# Antibody Fv design against PRTRC system protein C

Target, bacterial PRTRC system protein C: MTALTLQPLTRRFKIASLEIPDPAPHLSPTEAVKLLAASYPHCAHGLLGDPEERDGLLIYPVEKMPVKTNG

Starting Fv, numbered sequentially along each chain: VH: QVQLVQSGAEVKKPGSSVKVSCKASGGTFRDYNIHWVRQAPGQGLEWMGGIILIFGDTDYNQRFKGRVTITADESTSTAYMELSSLRSEDTAVYYCARLGPEGALILVLIYWGQGTLVTVSS VL: DIVMTQTPLSLSVTPGQPASISCRSSQSLVLSVGISFAHWYLQKPGQSPQLLIYFGSDRYSGVPDRFSGSGSGTDFTLKISRVEAEDVGVYYCMQAKGFRPTFGQGTKLEIK

Predicted complex (target, then binder):
Amino acid sequence: MTALTLQPLTRRFKIASLEIPDPAPHLSPTEAVKLLAASYPHCAHGLLGDPEERDGLLIYPVEKMPVKTNG
Amino acid sequence: QVQLVQSGAEVKKPGSSVKVSCKASGGTFRDYNIHWVRQAPGQGLEWMGGIILIFGDTDYNQRFKGRVTITADESTSTAYMELSSLRSEDTAVYYCARLGPEGALILVLIYWGQGTLVTVSS
Amino acid sequence: DIVMTQTPLSLSVTPGQPASISCRSSQSLVLSVGISFAHWYLQKPGQSPQLLIYFGSDRYSGVPDRFSGSGSGTDFTLKISRVEAEDVGVYYCMQAKGFRPTFGQGTKLEIK
């Protein structure tokens, strides 16, 4: 029965309140999130929190690095 | 369908300022980055700066730092680029540009406004 | 800033003949996993830039298959297998390895 076949979850990354489409679903989550650094520099560290599952989505929160602002 | 519509052409005197608008439609405004690129007559494309709307963070090409201010108004889905202390070499077409909507294209500037000609003359 | 050097700066091509444009970056455009952040745009006369090729070789939707991109790291090539009248304009390579993109000088393609 095809209706019983598990569907792969669609991966997303979450930055603050923004859920970003996965740019590279065939890569590991840490590799994919590093590609986001081209548009969101704080993703360069590749650090992810525990994912949450919601409505067919697997959502990885991206750990925001503290911005160095003052000496 | 994503569209970026820019304000109309302007003629300015040296030493004044210009503020170009870029109204976005399609998608959620603050979900995307807006970049500004200019092109002097007969010249190539030059990145001026950009804004990460979700954080309000801006970054500027150092050649323009101090003269360029990029802002946005979420209520009107409009980004702005203001260039101050205008010189004749600032005569150019100014474009806004945005990332794509999905997949790997979220890393690529795909949507471009129609351009705004700013002429600086005495 | 990453410098993008484009050659030639001008091409005059007989319709139906091939064209080739080279672009070299001052540093590797690989950010992760072997993906090069180099893109090619065409700016037709009087128009905004339009995307042709992304990540060095991927053709954007609607771009004719006579356009192809190749290369990785620092050296990239755009080829047009058979130039048509609608291909007239200025071609730019662009790096977007980080938030601060930079462009090549442009290659003006004209019909001979």

None of these binders has been made or assayed, so all structures and binding effects are predictions.

## Step 1: heavy Asn33→Asp and Leu107→Gln

In the starting design, the first reference, heavy Asn33 hydrogen-bonds to the backbone of target Ser39 and touches Tyr40. Heavy Leu107 rests against target Pro23, Leu35 and Leu36. When you put in Asp and Gln, predicted affinity falls.

The variant has no reliable pose, so contacts cannot explain the loss. Both swaps are dropped.

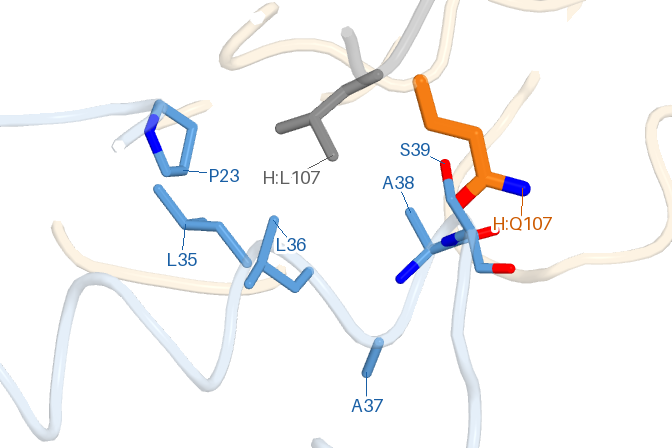
Heavy Leu107→Gln overlaid on the reference pose, with the old side chain gray, the new one orange, and target residues including Pro23, Leu35 and Leu36 blue. Each close-up shows one of several predicted models, with close polar atoms joined by dashes; the text counts only contacts that most of the models share.

## Step 2: light Phe99→Asn

Light Phe99 shares a backbone-to-backbone hydrogen bond with target Ala38. In the presence of Asn, modelled binding appears unaffected.

The bond survives, probably because it needs no particular side chain. Asn99 also meets target Ser39 and Pro41, and light Leu31 reaches target Ala37, without evident benefit. The reference keeps Phe.

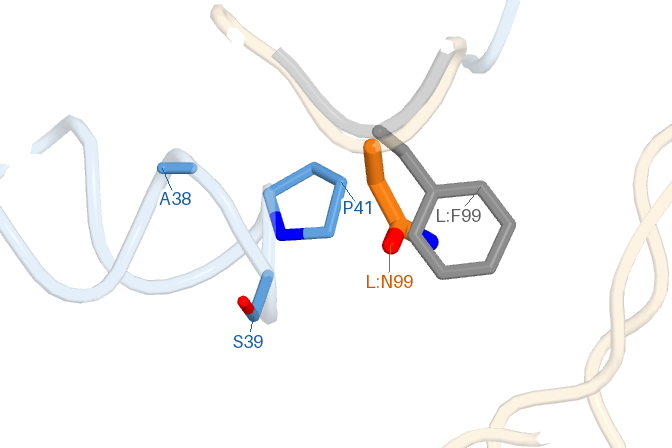
Light Phe99→Asn beside target Ala38, Ser39 and Pro41.

## Step 3: heavy Asn33→Thr and Leu107→Tyr

Thr replaces the heavy Asn33 that bonds to target Ser39, and Tyr replaces the heavy Leu107 lying on target Pro23, Leu35 and Leu36. The prediction: probably a much worse binder.

No dependable pose emerges, leaving the cause open. Neither swap is kept.

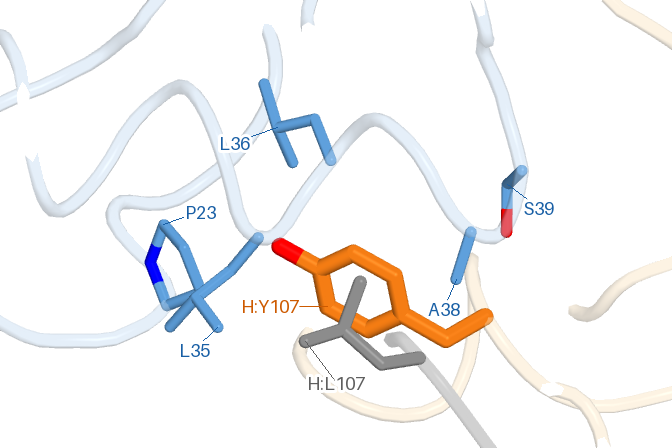
Heavy Leu107→Tyr near target Pro23, Leu35 and Leu36.

## Step 4: light Ile35→Gln

Light Ile35 leans on target Leu35. When you put Gln there, predicted affinity holds.

Gln only grazes that leucine, which suggests the original contact contributes little. The reference is unchanged.

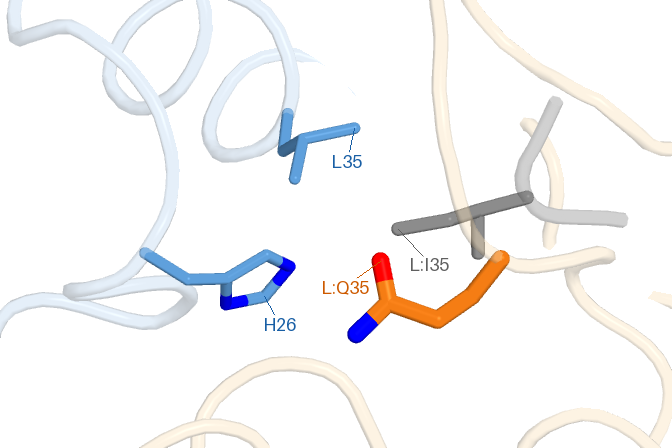
Light Ile35→Gln with target His26 and Leu35.

## Step 5: heavy Asp31→Val

Heavy Asp31 touches target Leu18, and its backbone hydrogen-bonds to target Tyr40. In the presence of Val, modelled binding appears greatly enhanced.

Val keeps the bond and settles against target Ile20. Nearby, heavy Arg30 gains contact with target Leu18, heavy Ile54 reaches target Ile15, and heavy Ile52 shifts from target Tyr40 to Pro41. This hydrophobic patch likely suits a small nonpolar side chain better than a carboxylate, which is costly to strip of water. The variant becomes the reference.

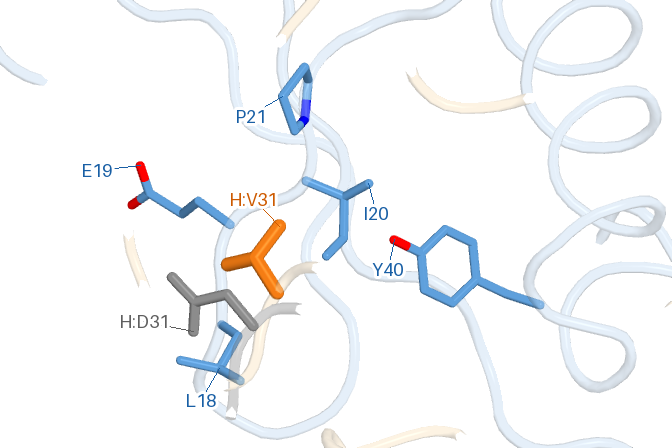
Heavy Asp31→Val among target Leu18, Ile20 and Tyr40.

## Step 6: heavy Ile52→Thr

Heavy Ile52 now sits against target Pro41. With Thr there, the model points to a probably weaker binder.

Thr merely brushes target Ser39 and Tyr40, and seems too small and polar to replace the packing on the proline ring. Ile stays.

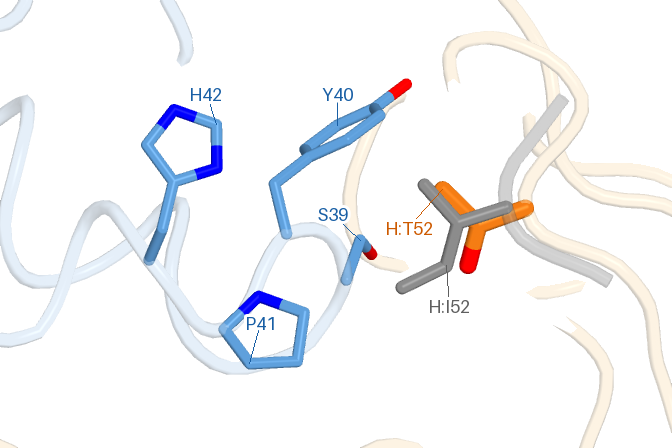
Heavy Ile52→Thr near target Ser39, Tyr40 and Pro41.

## Step 7: heavy Ile52→Lys

This swap alters the same contact between heavy Ile52 and target Pro41. When you put in Lys, predicted affinity falls sharply.

Lys still reaches the proline, so contacts alone do not explain the drop. Partly burying a charge may be the cost. The reference stands.

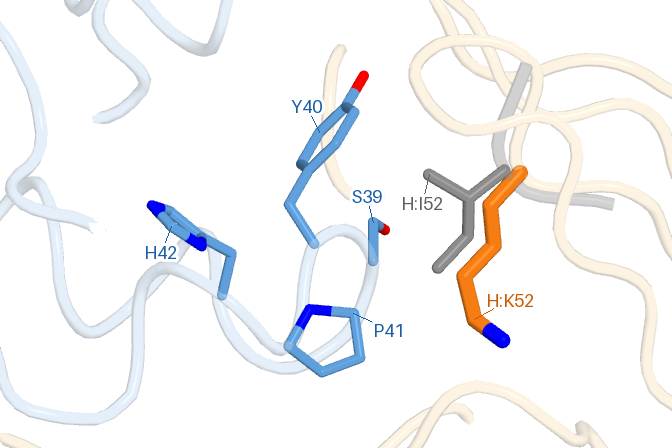
Heavy Ile52→Lys near target Tyr40, Pro41 and His42.

## Step 8: heavy Val31→Asn and Ala104→Lys

Heavy Val31 contacts target Ile20 and bonds to Tyr40, while heavy Ala104 pairs backbone to backbone with target Pro23. In the presence of Asn and Lys, modelled binding appears diminished.

Both hydrogen bonds disappear: Asn31 lies on target Leu18, and Lys104 scarcely reaches target Pro23. Heavy Ile54 loses target Ile15 and Tyr40, and heavy Arg30 trades target Leu18 for a hydrogen bond to Ser17. Either swap could be responsible, and both are dropped.

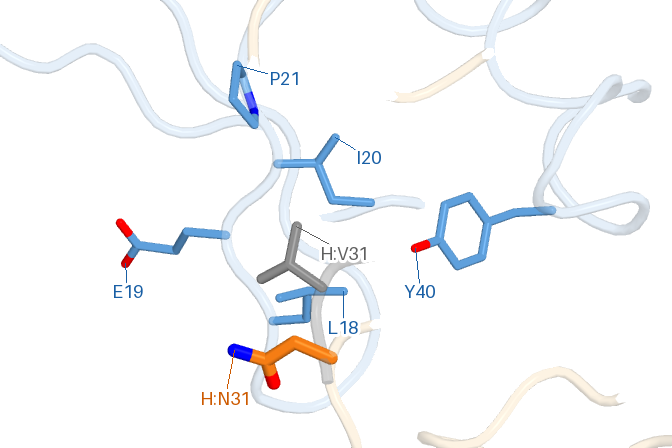
Heavy Val31→Asn with target Leu18, Ile20 and Tyr40.

## Step 9: heavy Asn33→Phe and Phe55→Leu

Heavy Asn33 bonds to the target Ser39 backbone, and heavy Phe55 spans target Ile15 and His42. The prediction for Phe33 with Leu55: probably a far worse binder.

Phe33 touches target Pro41, but its side chain cannot make the bond, and Leu55 retains only target His42. The bond from heavy Val31 to target Tyr40 also goes, as does heavy Ile52's packing on target Pro41. Crowding and lost coverage could both contribute. Neither swap is kept.

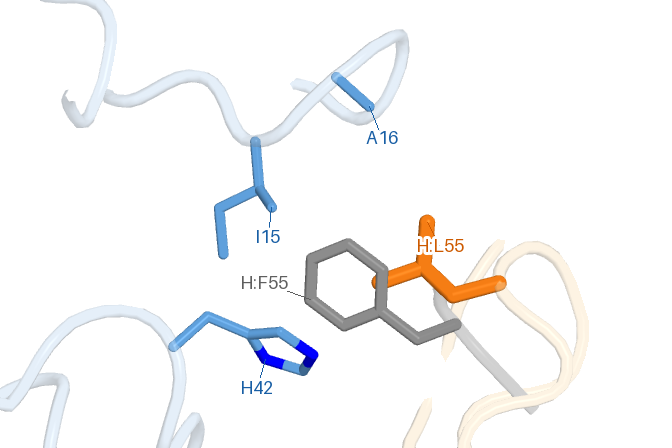
Heavy Phe55→Leu beside target Ile15, Ala16 and His42.

## Step 10: heavy Val31→Asn

Heavy Val31, which rests on target Ile20, now changes alone. When you put in Asn, predicted affinity falls.

Asn keeps the backbone bond to target Tyr40 but moves to Leu18, and the neighbouring contacts gained in step 5 vanish. Since Asn is uncharged, Val's advantage likely involves hydrophobic packing beyond simply removing Asp's charge. This swap could also account for the loss in step 8. Val stays.

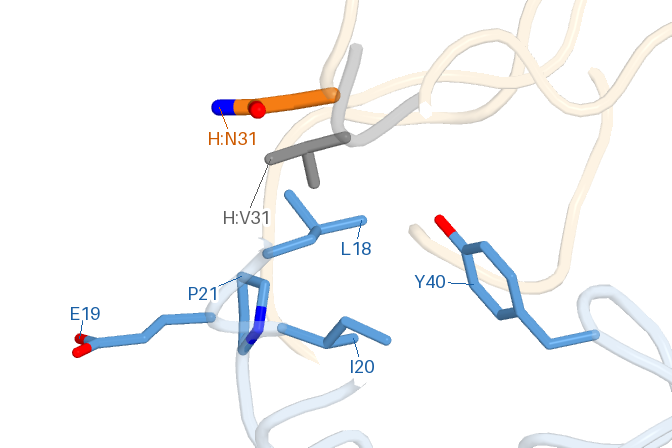
Heavy Val31→Asn alone, near target Leu18, Ile20 and Tyr40.

## Step 11: light Leu31→Arg and Gly98→Lys

Light Leu31 contacts target Leu35 and Ala38, while light Gly98 just skims target Ala38. In the presence of Arg and Lys, modelled binding appears enhanced.

Arg31 lies along Ala37 and Ala38 of the target helix, and Lys98 remains marginal. No salt bridge appears, so the contacts offer little explanation, and neither swap can be credited separately. Both enter the reference.

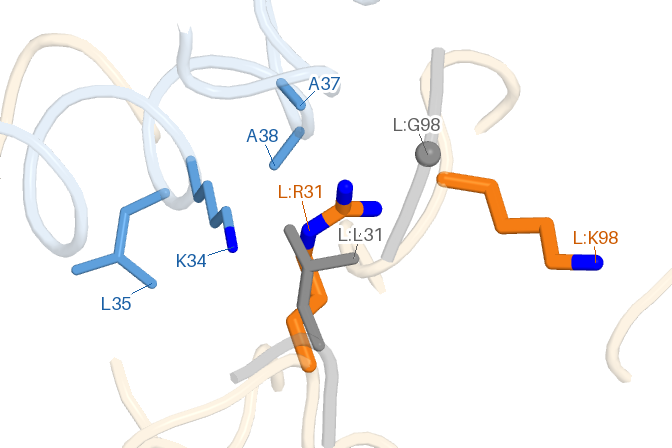
Light Leu31→Arg and Gly98→Lys by target Lys34, Leu35, Ala37 and Ala38.

## Step 12: heavy Asn33→Leu and light Val33→Ser

Heavy Asn33 bonds to target Ser39, and light Val33 touches target Leu27, Glu31 and Leu35. With Leu and Ser in their places, the model suggests a much weaker binder.

Heavy Leu33 meets target Ser39 without a hydrogen bond, and light Ser33 keeps only target Leu27. Heavy Arg30, Val31 and Ile52 lose target Leu18, Ile20 and Pro41, respectively. The missing bond and thinner packing may both matter. The pair is dropped.

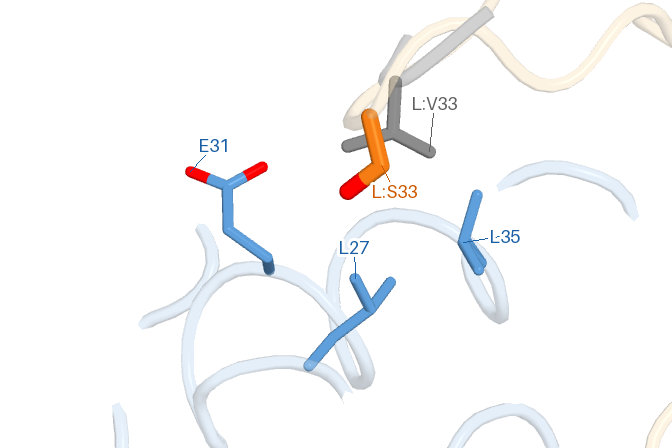
Light Val33→Ser near target Leu27, Glu31 and Leu35.

## Step 13: heavy Ile52→Asn and Phe55→Trp

Heavy Ile52 contacts target Pro41, and heavy Phe55 covers target Ile15, Ala16 and His42. When you put in Asn and Trp, predicted affinity falls steeply.

Asn52 only grazes target Ser39 and Tyr40, as Thr did. Trp55 keeps target Ile15 and His42 but loses Ala16. Polarity at heavy 52 is a plausible cause, though Trp's share is unknown. The reference stands.

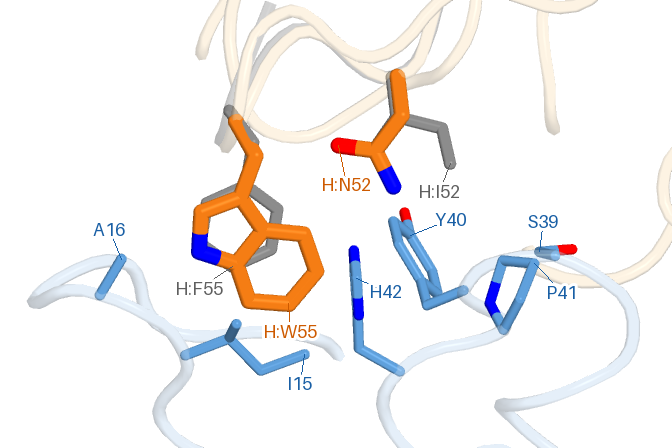
Heavy Ile52→Asn and Phe55→Trp with target Ile15, Ala16, Pro41 and His42.

## Step 14: heavy Asp57→Glu and light Ile35→Tyr

Heavy Asp57 hydrogen-bonds to target His42, and light Ile35 touches target Leu35. In the presence of Glu and Tyr, modelled binding appears greatly diminished.

Glu57 finds no stable target partner. Tyr35 spreads over target His26, Leu27 and Leu35, while light Val33 loses both leucines and heavy Leu99 loses target Tyr40. Glu may be too long for the bond, and Tyr may displace its neighbour. Neither is kept.

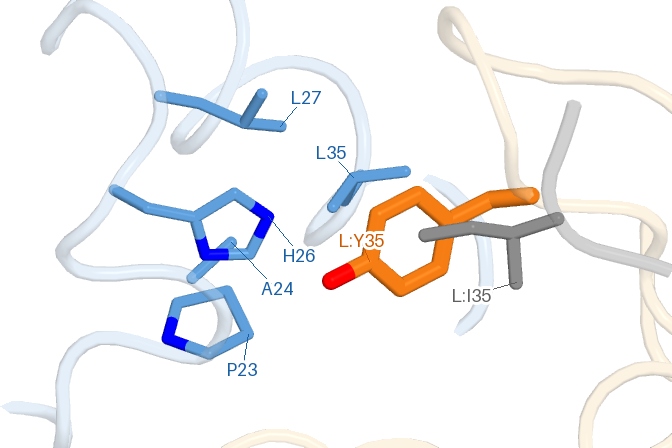
Light Ile35→Tyr beside target His26, Leu27 and Leu35.

## Step 15: heavy Phe55→Asn

Heavy Phe55 lies across target Ile15, Ala16 and His42. The prediction for Asn: probably a worse binder.

Only faint contact with target His42 remains, suggesting that a small amide cannot replace the ring's nonpolar surface. Phe stays.

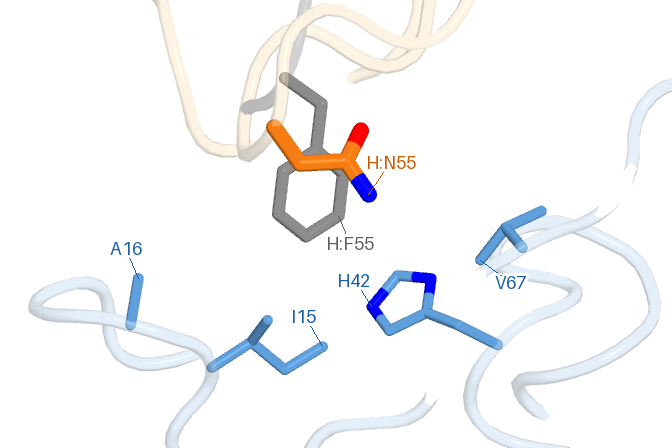
Heavy Phe55→Asn near target Ile15, Ala16, His42 and Val67.

## Heavy Asp31→Val with light Leu31→Arg and Gly98→Lys

The best design overall is the reference from step 11. It is predicted to bind far better than the start, with moderate confidence in its modelled interface.

Final sequence: VH: QVQLVQSGAEVKKPGSSVKVSCKASGGTFRVYNIHWVRQAPGQGLEWMGGIILIFGDTDYNQRFKGRVTITADESTSTAYMELSSLRSEDTAVYYCARLGPEGALILVLIYWGQGTLVTVSS VL: DIVMTQTPLSLSVTPGQPASISCRSSQSLVRSVGISFAHWYLQKPGQSPQLLIYFGSDRYSGVPDRFSGSGSGTDFTLKISRVEAEDVGVYYCMQAKKFRPTFGQGTKLEIK

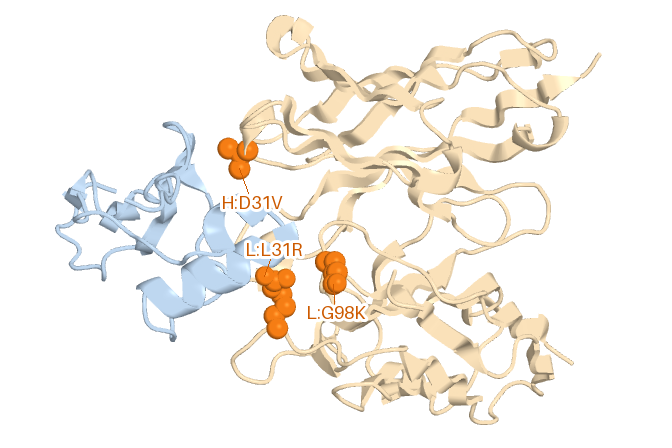
The whole final complex, with the target pale blue, the binder pale orange, and heavy Val31, light Arg31 and light Lys98 as orange spheres.

## What the predictions favor

The predictions favor a largely hydrophobic interface with a few well-placed hydrogen bonds. Single swaps support three heavy-chain choices: Val31 against target Leu18 and Ile20, Ile52 against target Pro41, and Phe55 across target Ile15, Ala16 and His42. The polar or charged alternatives tried there all fare worse.

Paired swaps suggest, less firmly, keeping short polar side chains at heavy Asn33 and Asp57 for bonds to target Ser39 and His42. They likewise favor aliphatic heavy Leu107 and light Val33 around target Leu35. Heavy Ile54, Leu99 and Ile106 and light Phe37 supply further packing but are never varied.

On the light chain, Arg31 and Lys98 are favored together, while positions 35 and 99 tolerate Gln and Asn, respectively. The predictions argue against putting polar groups on the heavy chain's hydrophobic contacts, or adding bulk at the expense of existing packing and hydrogen bonds.